# Fitting a minibinder to a DUF309 domain-containing protein

A site that mixes basic, acidic and nonpolar side chains poses a chemical problem: a binder must cover the oily patches while finding partners for the polar groups it shields from water. The target here, a DUF309 domain-containing protein from Leptospira, presents such a surface, built mostly from helices.

Target sequence: MEFDPEILAILEKVKQGDSDSSFGYAWEEGRKLYLKGRYFELHEVFEFQWKKETGGRRLLLHGWIQLAISLNKVFVKPNIRGSKMQAEKSKEKFLKLSETGELSAFGKDQTIDIIHYLEKLLSLFESEESWDLERIKELSLPEMQENAKELFSSSVFPRE

Starting minibinder, 91 residues: MRLSLKQIDATARAVAKRAGIDEDEADDWQAVSGRIKESELEEARRKYSKKHGLPEEFFDENILIAIFWLSEAPGLDPAVVDEFIELLASQ

All structures and binding outcomes here are computed, and none is measured. Each trial mutates the incumbent, meaning the best design so far. Mutations always belong to the binder.

## Trial 1: A26→T

Following A26→T, the binder is predicted to hold the target far more tightly. In binder helix 2, A26 rests against target W50 and H62, whereas threonine makes no lasting contact. Elsewhere, binder D22 and D27 gain salt bridges to target R58 and K93 respectively, and binder D28 gains a hydrogen bond to target H62. The branched side chain may shift the helix into a better position. T26 is carried forward.

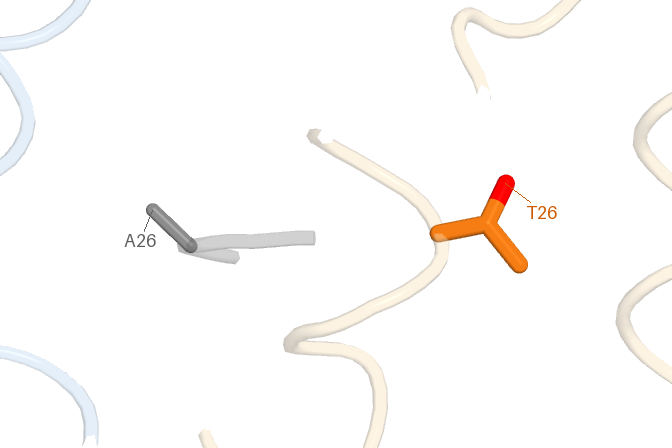
A26→T, with the old side chain gray and the new one orange; target residues, blue in other close-ups, are too distant to appear. Here and below, any dashes link polar atoms that lie close in one sampled model; the text follows the consensus of the predictions, so the two can differ.

## Trial 2: D28→N

The D28→N variant, set against the incumbent, is a far weaker predicted binder. D28, in helix 2, hydrogen-bonds to target H62 and Q66 and lies against I69. Removing its charge near target E47 looks reasonable, yet the variant cannot be placed reliably. The contacts do not explain why.

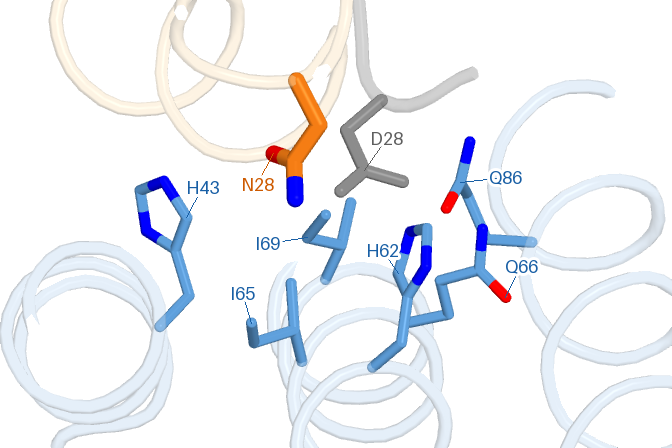
D28→N, laid onto the incumbent's pose near target H62, Q66 and I69.

## Trial 3: L76→A

If L76→A is engineered into the binder, the target is expected to find it a far looser partner. Neither side chain at this loop position steadily touches the target. Even so, the salt bridges to target R58 and K93 gained with T26 disappear, while binder R2 gains one to target E129. Leucine may support the binder's own fold.

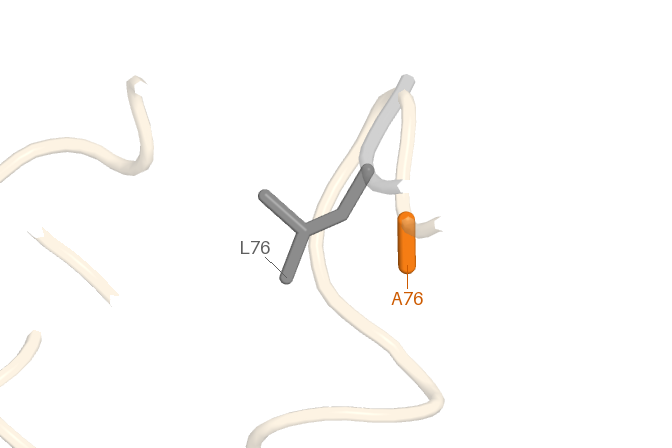
L76→A, with no target residue near enough to draw.

## Trial 4: D27→E and I36→Y

If you make D27→E and I36→Y, predicted binding drops sharply. D27, in helix 2, forms salt bridges with target K89 and K93, but the longer glutamate sits by acidic target E44 and E47, where repulsion is plausible. Loop position 36 keeps its backbone hydrogen bond to target K77. Suspicion falls on E27, although neither mutation is tested alone.

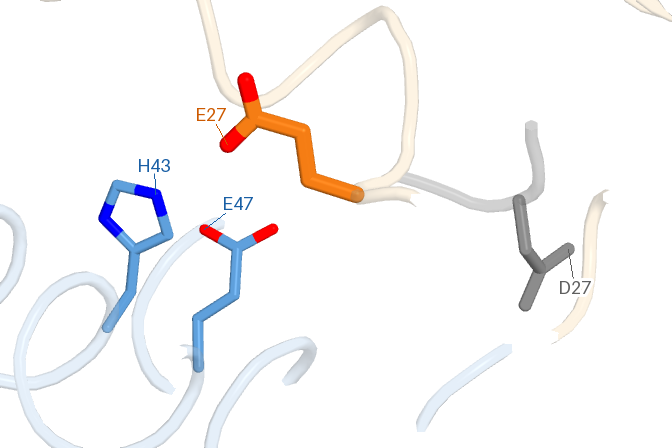
D27→E beside target H43 and E47, with the old binder laid onto the new pose.

## Trial 5: L3→E and K37→M

Together, L3→E and K37→M make modelled binding much worse. Both sit in loops: L3 hydrogen-bonds through its backbone to target R81, and K37 only grazes target M1. No dependable pose emerges, and these contacts offer little explanation.

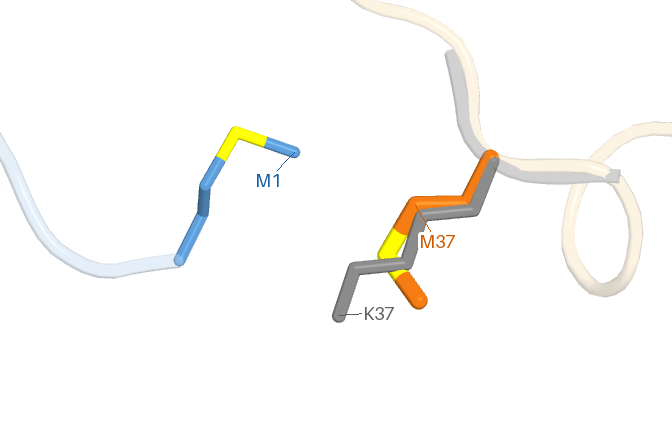
K37→M, overlaid on the incumbent's pose beside target M1.

## Trial 6: D27→S and A31→V

Put simply, D27→S with A31→V is predicted to make the binder stick far less tightly. Serine lacks the charge that pairs with target K89 and K93, and valine adds bulk where A31, also in helix 2, meets target H43 and I69. Either could matter, but the variant's placement is uncertain.

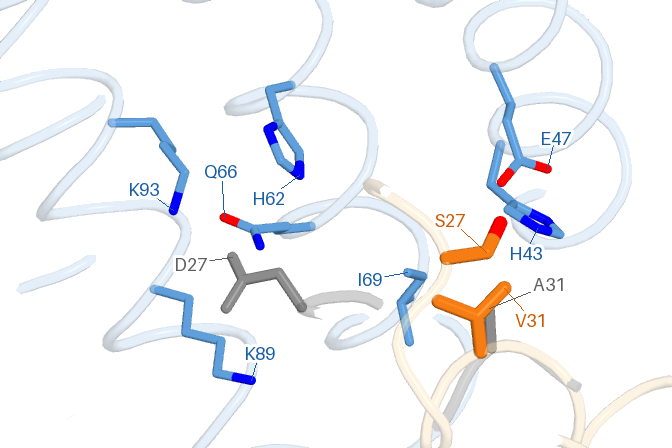
D27→S and A31→V on the incumbent's pose, near target H43, I69, K89 and K93.

## Trial 7: N62→Q

Following N62→Q, the binder is expected to grip much less tightly. N62, in helix 4, hydrogen-bonds to target N79. Glutamine keeps the amide but adds a methylene, which may spoil that geometry, though there is no reliable pose to check.

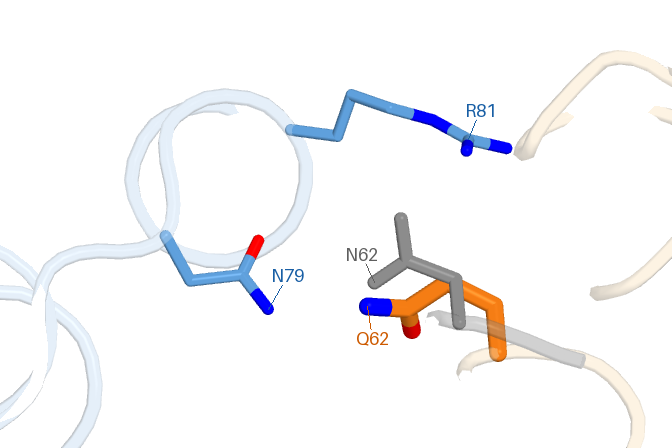
N62→Q beside target N79 and R81.

## Trial 8: D60→N

Set against the incumbent, the D60→N variant is computed to be far weaker. Loop residue D60 forms a salt bridge with target R81. Asparagine is similar in size but neutral, and yields no convincing complex, suggesting that the charge matters.

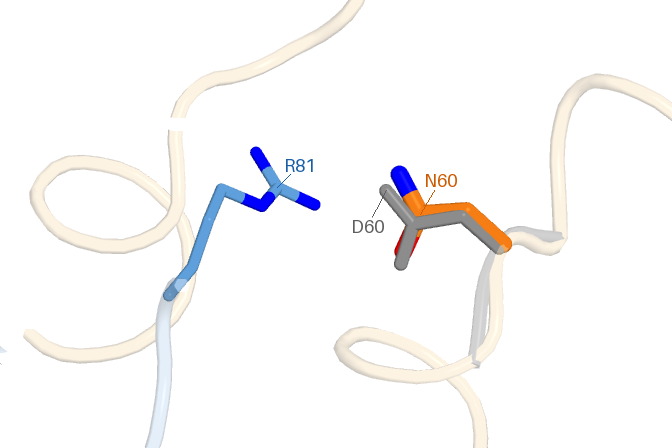
D60→N, superimposed on the incumbent's pose next to target R81.

## Trial 9: D24→L and D27→T

With D24→L and D27→T built in, the target meets a much looser predicted partner. D24, in helix 2, lies against target W50 and H62 and pairs with R58. Leucine might suit the rings, but the two mutations remove the charges facing target R58, K89 and K93. That may be why no clear binding mode appears.

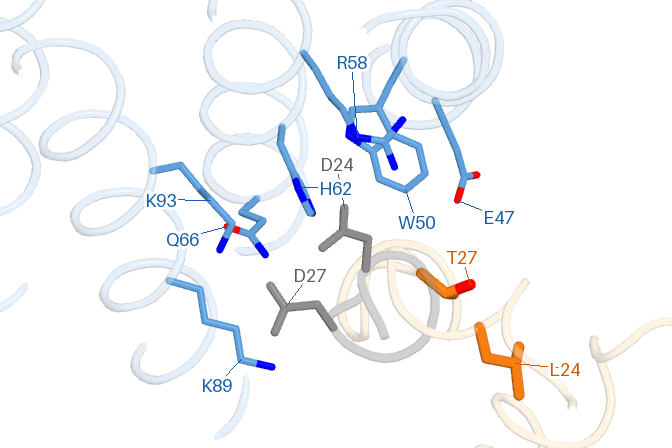
D24→L and D27→T on the incumbent's pose, with target W50, R58, H62, K89 and K93.

## Trial 10: Q30→R

If you make Q30→R, computed binding falls steeply. Q30, in helix 2, fits against target G82 and Q86 and makes a backbone hydrogen bond to K73. Arginine would bring length and positive charge near target K73 and R81. Crowding or repulsion is plausible, though the variant's pose is unresolved.

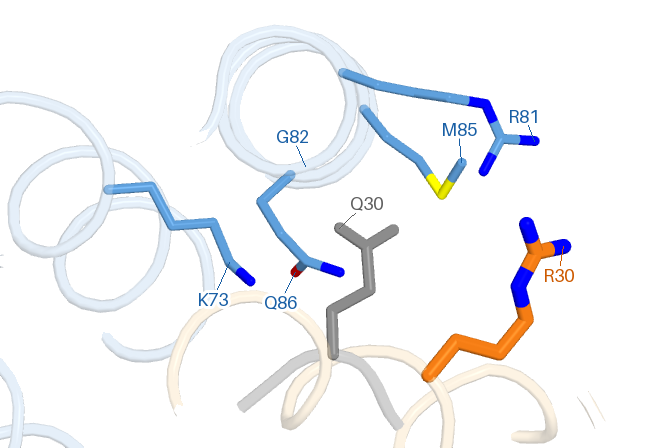
Q30→R among target K73, R81, G82, M85 and Q86.

## Trial 11: G34→N

The prediction for G34→N is much worse binding. G34, in helix 2, just brushes target F40 and N72. The variant has no trustworthy placement, perhaps because there is little room here for a side chain.

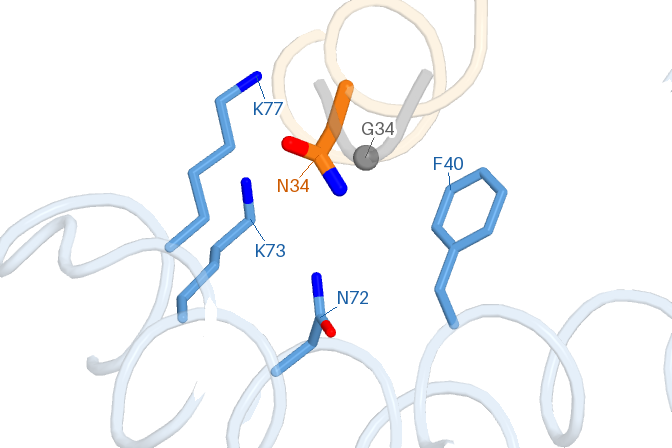
G34→N near target F40, N72, K73 and K77.

## Trial 12: D24→F and Q30→N

In short, D24→F with Q30→N greatly loosens the predicted grip. Phenylalanine cannot keep the salt bridge to target R58, and the shorter asparagine may fit less well against target G82 and Q86. With both changed and no settled pose, their effects cannot be separated.

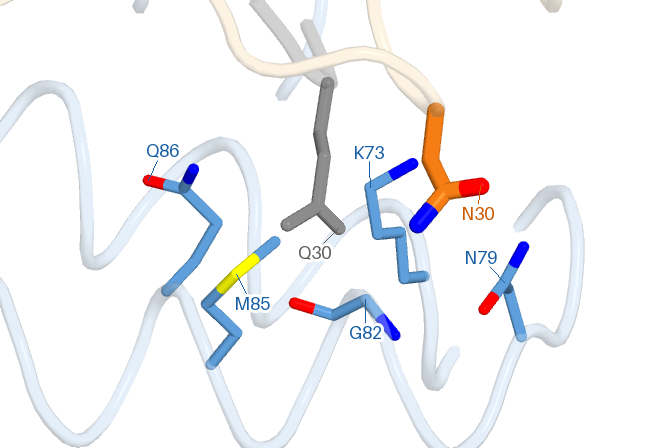
Q30→N near target K73, G82 and Q86.

## Trial 13: N62→D

Following N62→D, the binder is predicted to bind far more tightly. Aspartate keeps the hydrogen bond to target N79 and adds packing and a salt bridge with R81, although binder Q30 loses its packing against target G82. Considered alongside glutamine, this suggests that the position suits a short side chain, preferably an acidic one. D62 joins T26 in the incumbent.

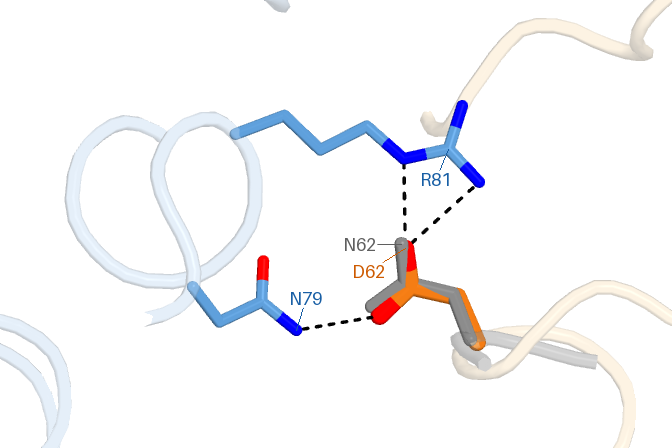
N62→D beside target N79 and R81.

## Trial 14: D28→N and A31→G

The variant with D28→N and A31→G, set against the incumbent, is a stronger predicted binder. N28 keeps the hydrogen bonds to target H62 and Q66 and adds one to E47, which an amide can donate, while giving up packing on I69. G31 only skims target F40, H43 and I69. Binder D27 and Q30 gain hydrogen bonds to target Q66 and G82 respectively.

D28→N alone fares badly in trial 2, so context matters. Glycine may let the helix settle closer, but D62 is now present too, and neither new mutation can claim the gain alone. Both are carried forward.

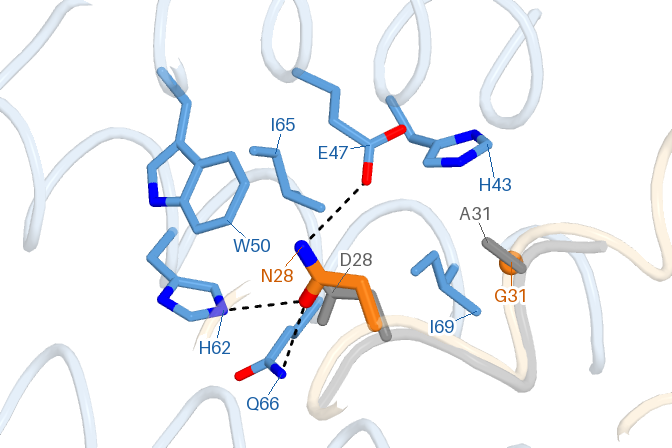
D28→N and A31→G facing target H43, E47, H62, Q66 and I69.

## Trial 15: G31→Q and R35→A

If G31→Q and R35→A are engineered into helix 2, the target is expected to find the binder a looser partner. Q31 hydrogen-bonds to target H43 and E47 and contacts I65 and I69. A35 still touches target M1 and F40 but lacks arginine's salt bridge to E44. The three hydrogen bonds gained in trial 14 also vanish, and these losses seem to outweigh the additions.

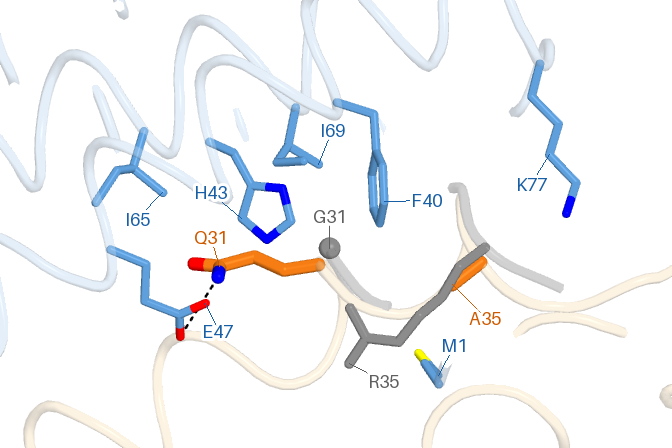
G31→Q and R35→A with target M1, F40, H43, E47, I65 and I69.

## Trial 16: E25→M and S33→D

If you make E25→M and S33→D in helix 2, predicted binding stays about the same. M25 keeps the contact with target W50 and reaches K51. D33 turns a hydrogen bond with target K73 into a salt bridge, while binder D62 loses its packing against target R81. Gains and losses may cancel, and the incumbent stays.

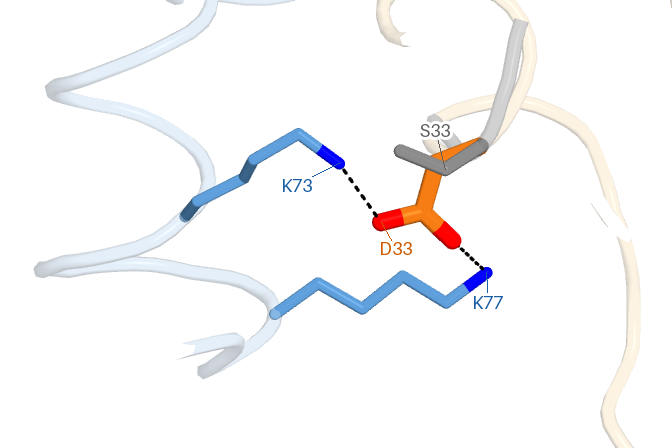
S33→D beside target K73 and K77.

## The resulting design

The best design comes from trial 14 and carries A26→T, D28→N, A31→G and N62→D. It is predicted to bind far better than the starting design, with a confidently modelled interface.

Final sequence: MRLSLKQIDATARAVAKRAGIDEDETDNWQGVSGRIKESELEEARRKYSKKHGLPEEFFDEDILIAIFWLSEAPGLDPAVVDEFIELLASQ

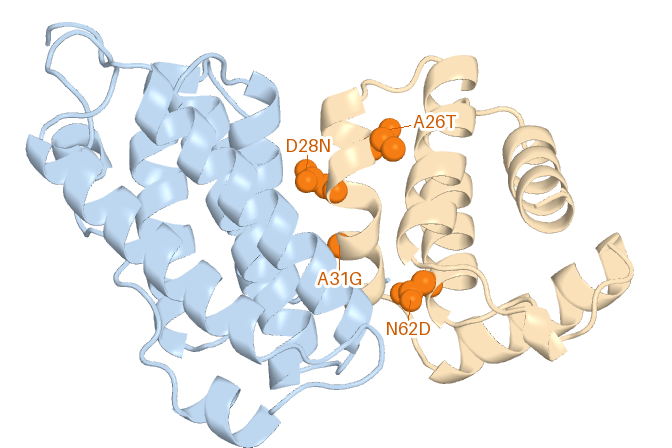
The final complex, with the target pale blue, the binder pale orange and side chains that differ from the start as orange spheres.

## What this target wants from a binder

The predictions favor short acidic side chains facing the target's basic residues: binder D60 and D62 at target R81, D27 at target K89 and K93, and D22 and D24 at target R58. Helix 2 carries much of the interface. Its N28 amide links target E47, H62 and Q66, its Q30 amide meets target G82 and Q86, and its basic R35 pairs with target E44. N28 is favored only in designs that also hold G31 and D62, while T26 appears to help indirectly.

The predictions argue against neutralizing D60, lengthening residue 62, placing arginine at 30 or asparagine at 34, and trimming L76, even though it makes no steady target contact. Replacing D24 or D27 and enlarging residue 31 also look unfavorable, although that evidence comes only from paired mutations.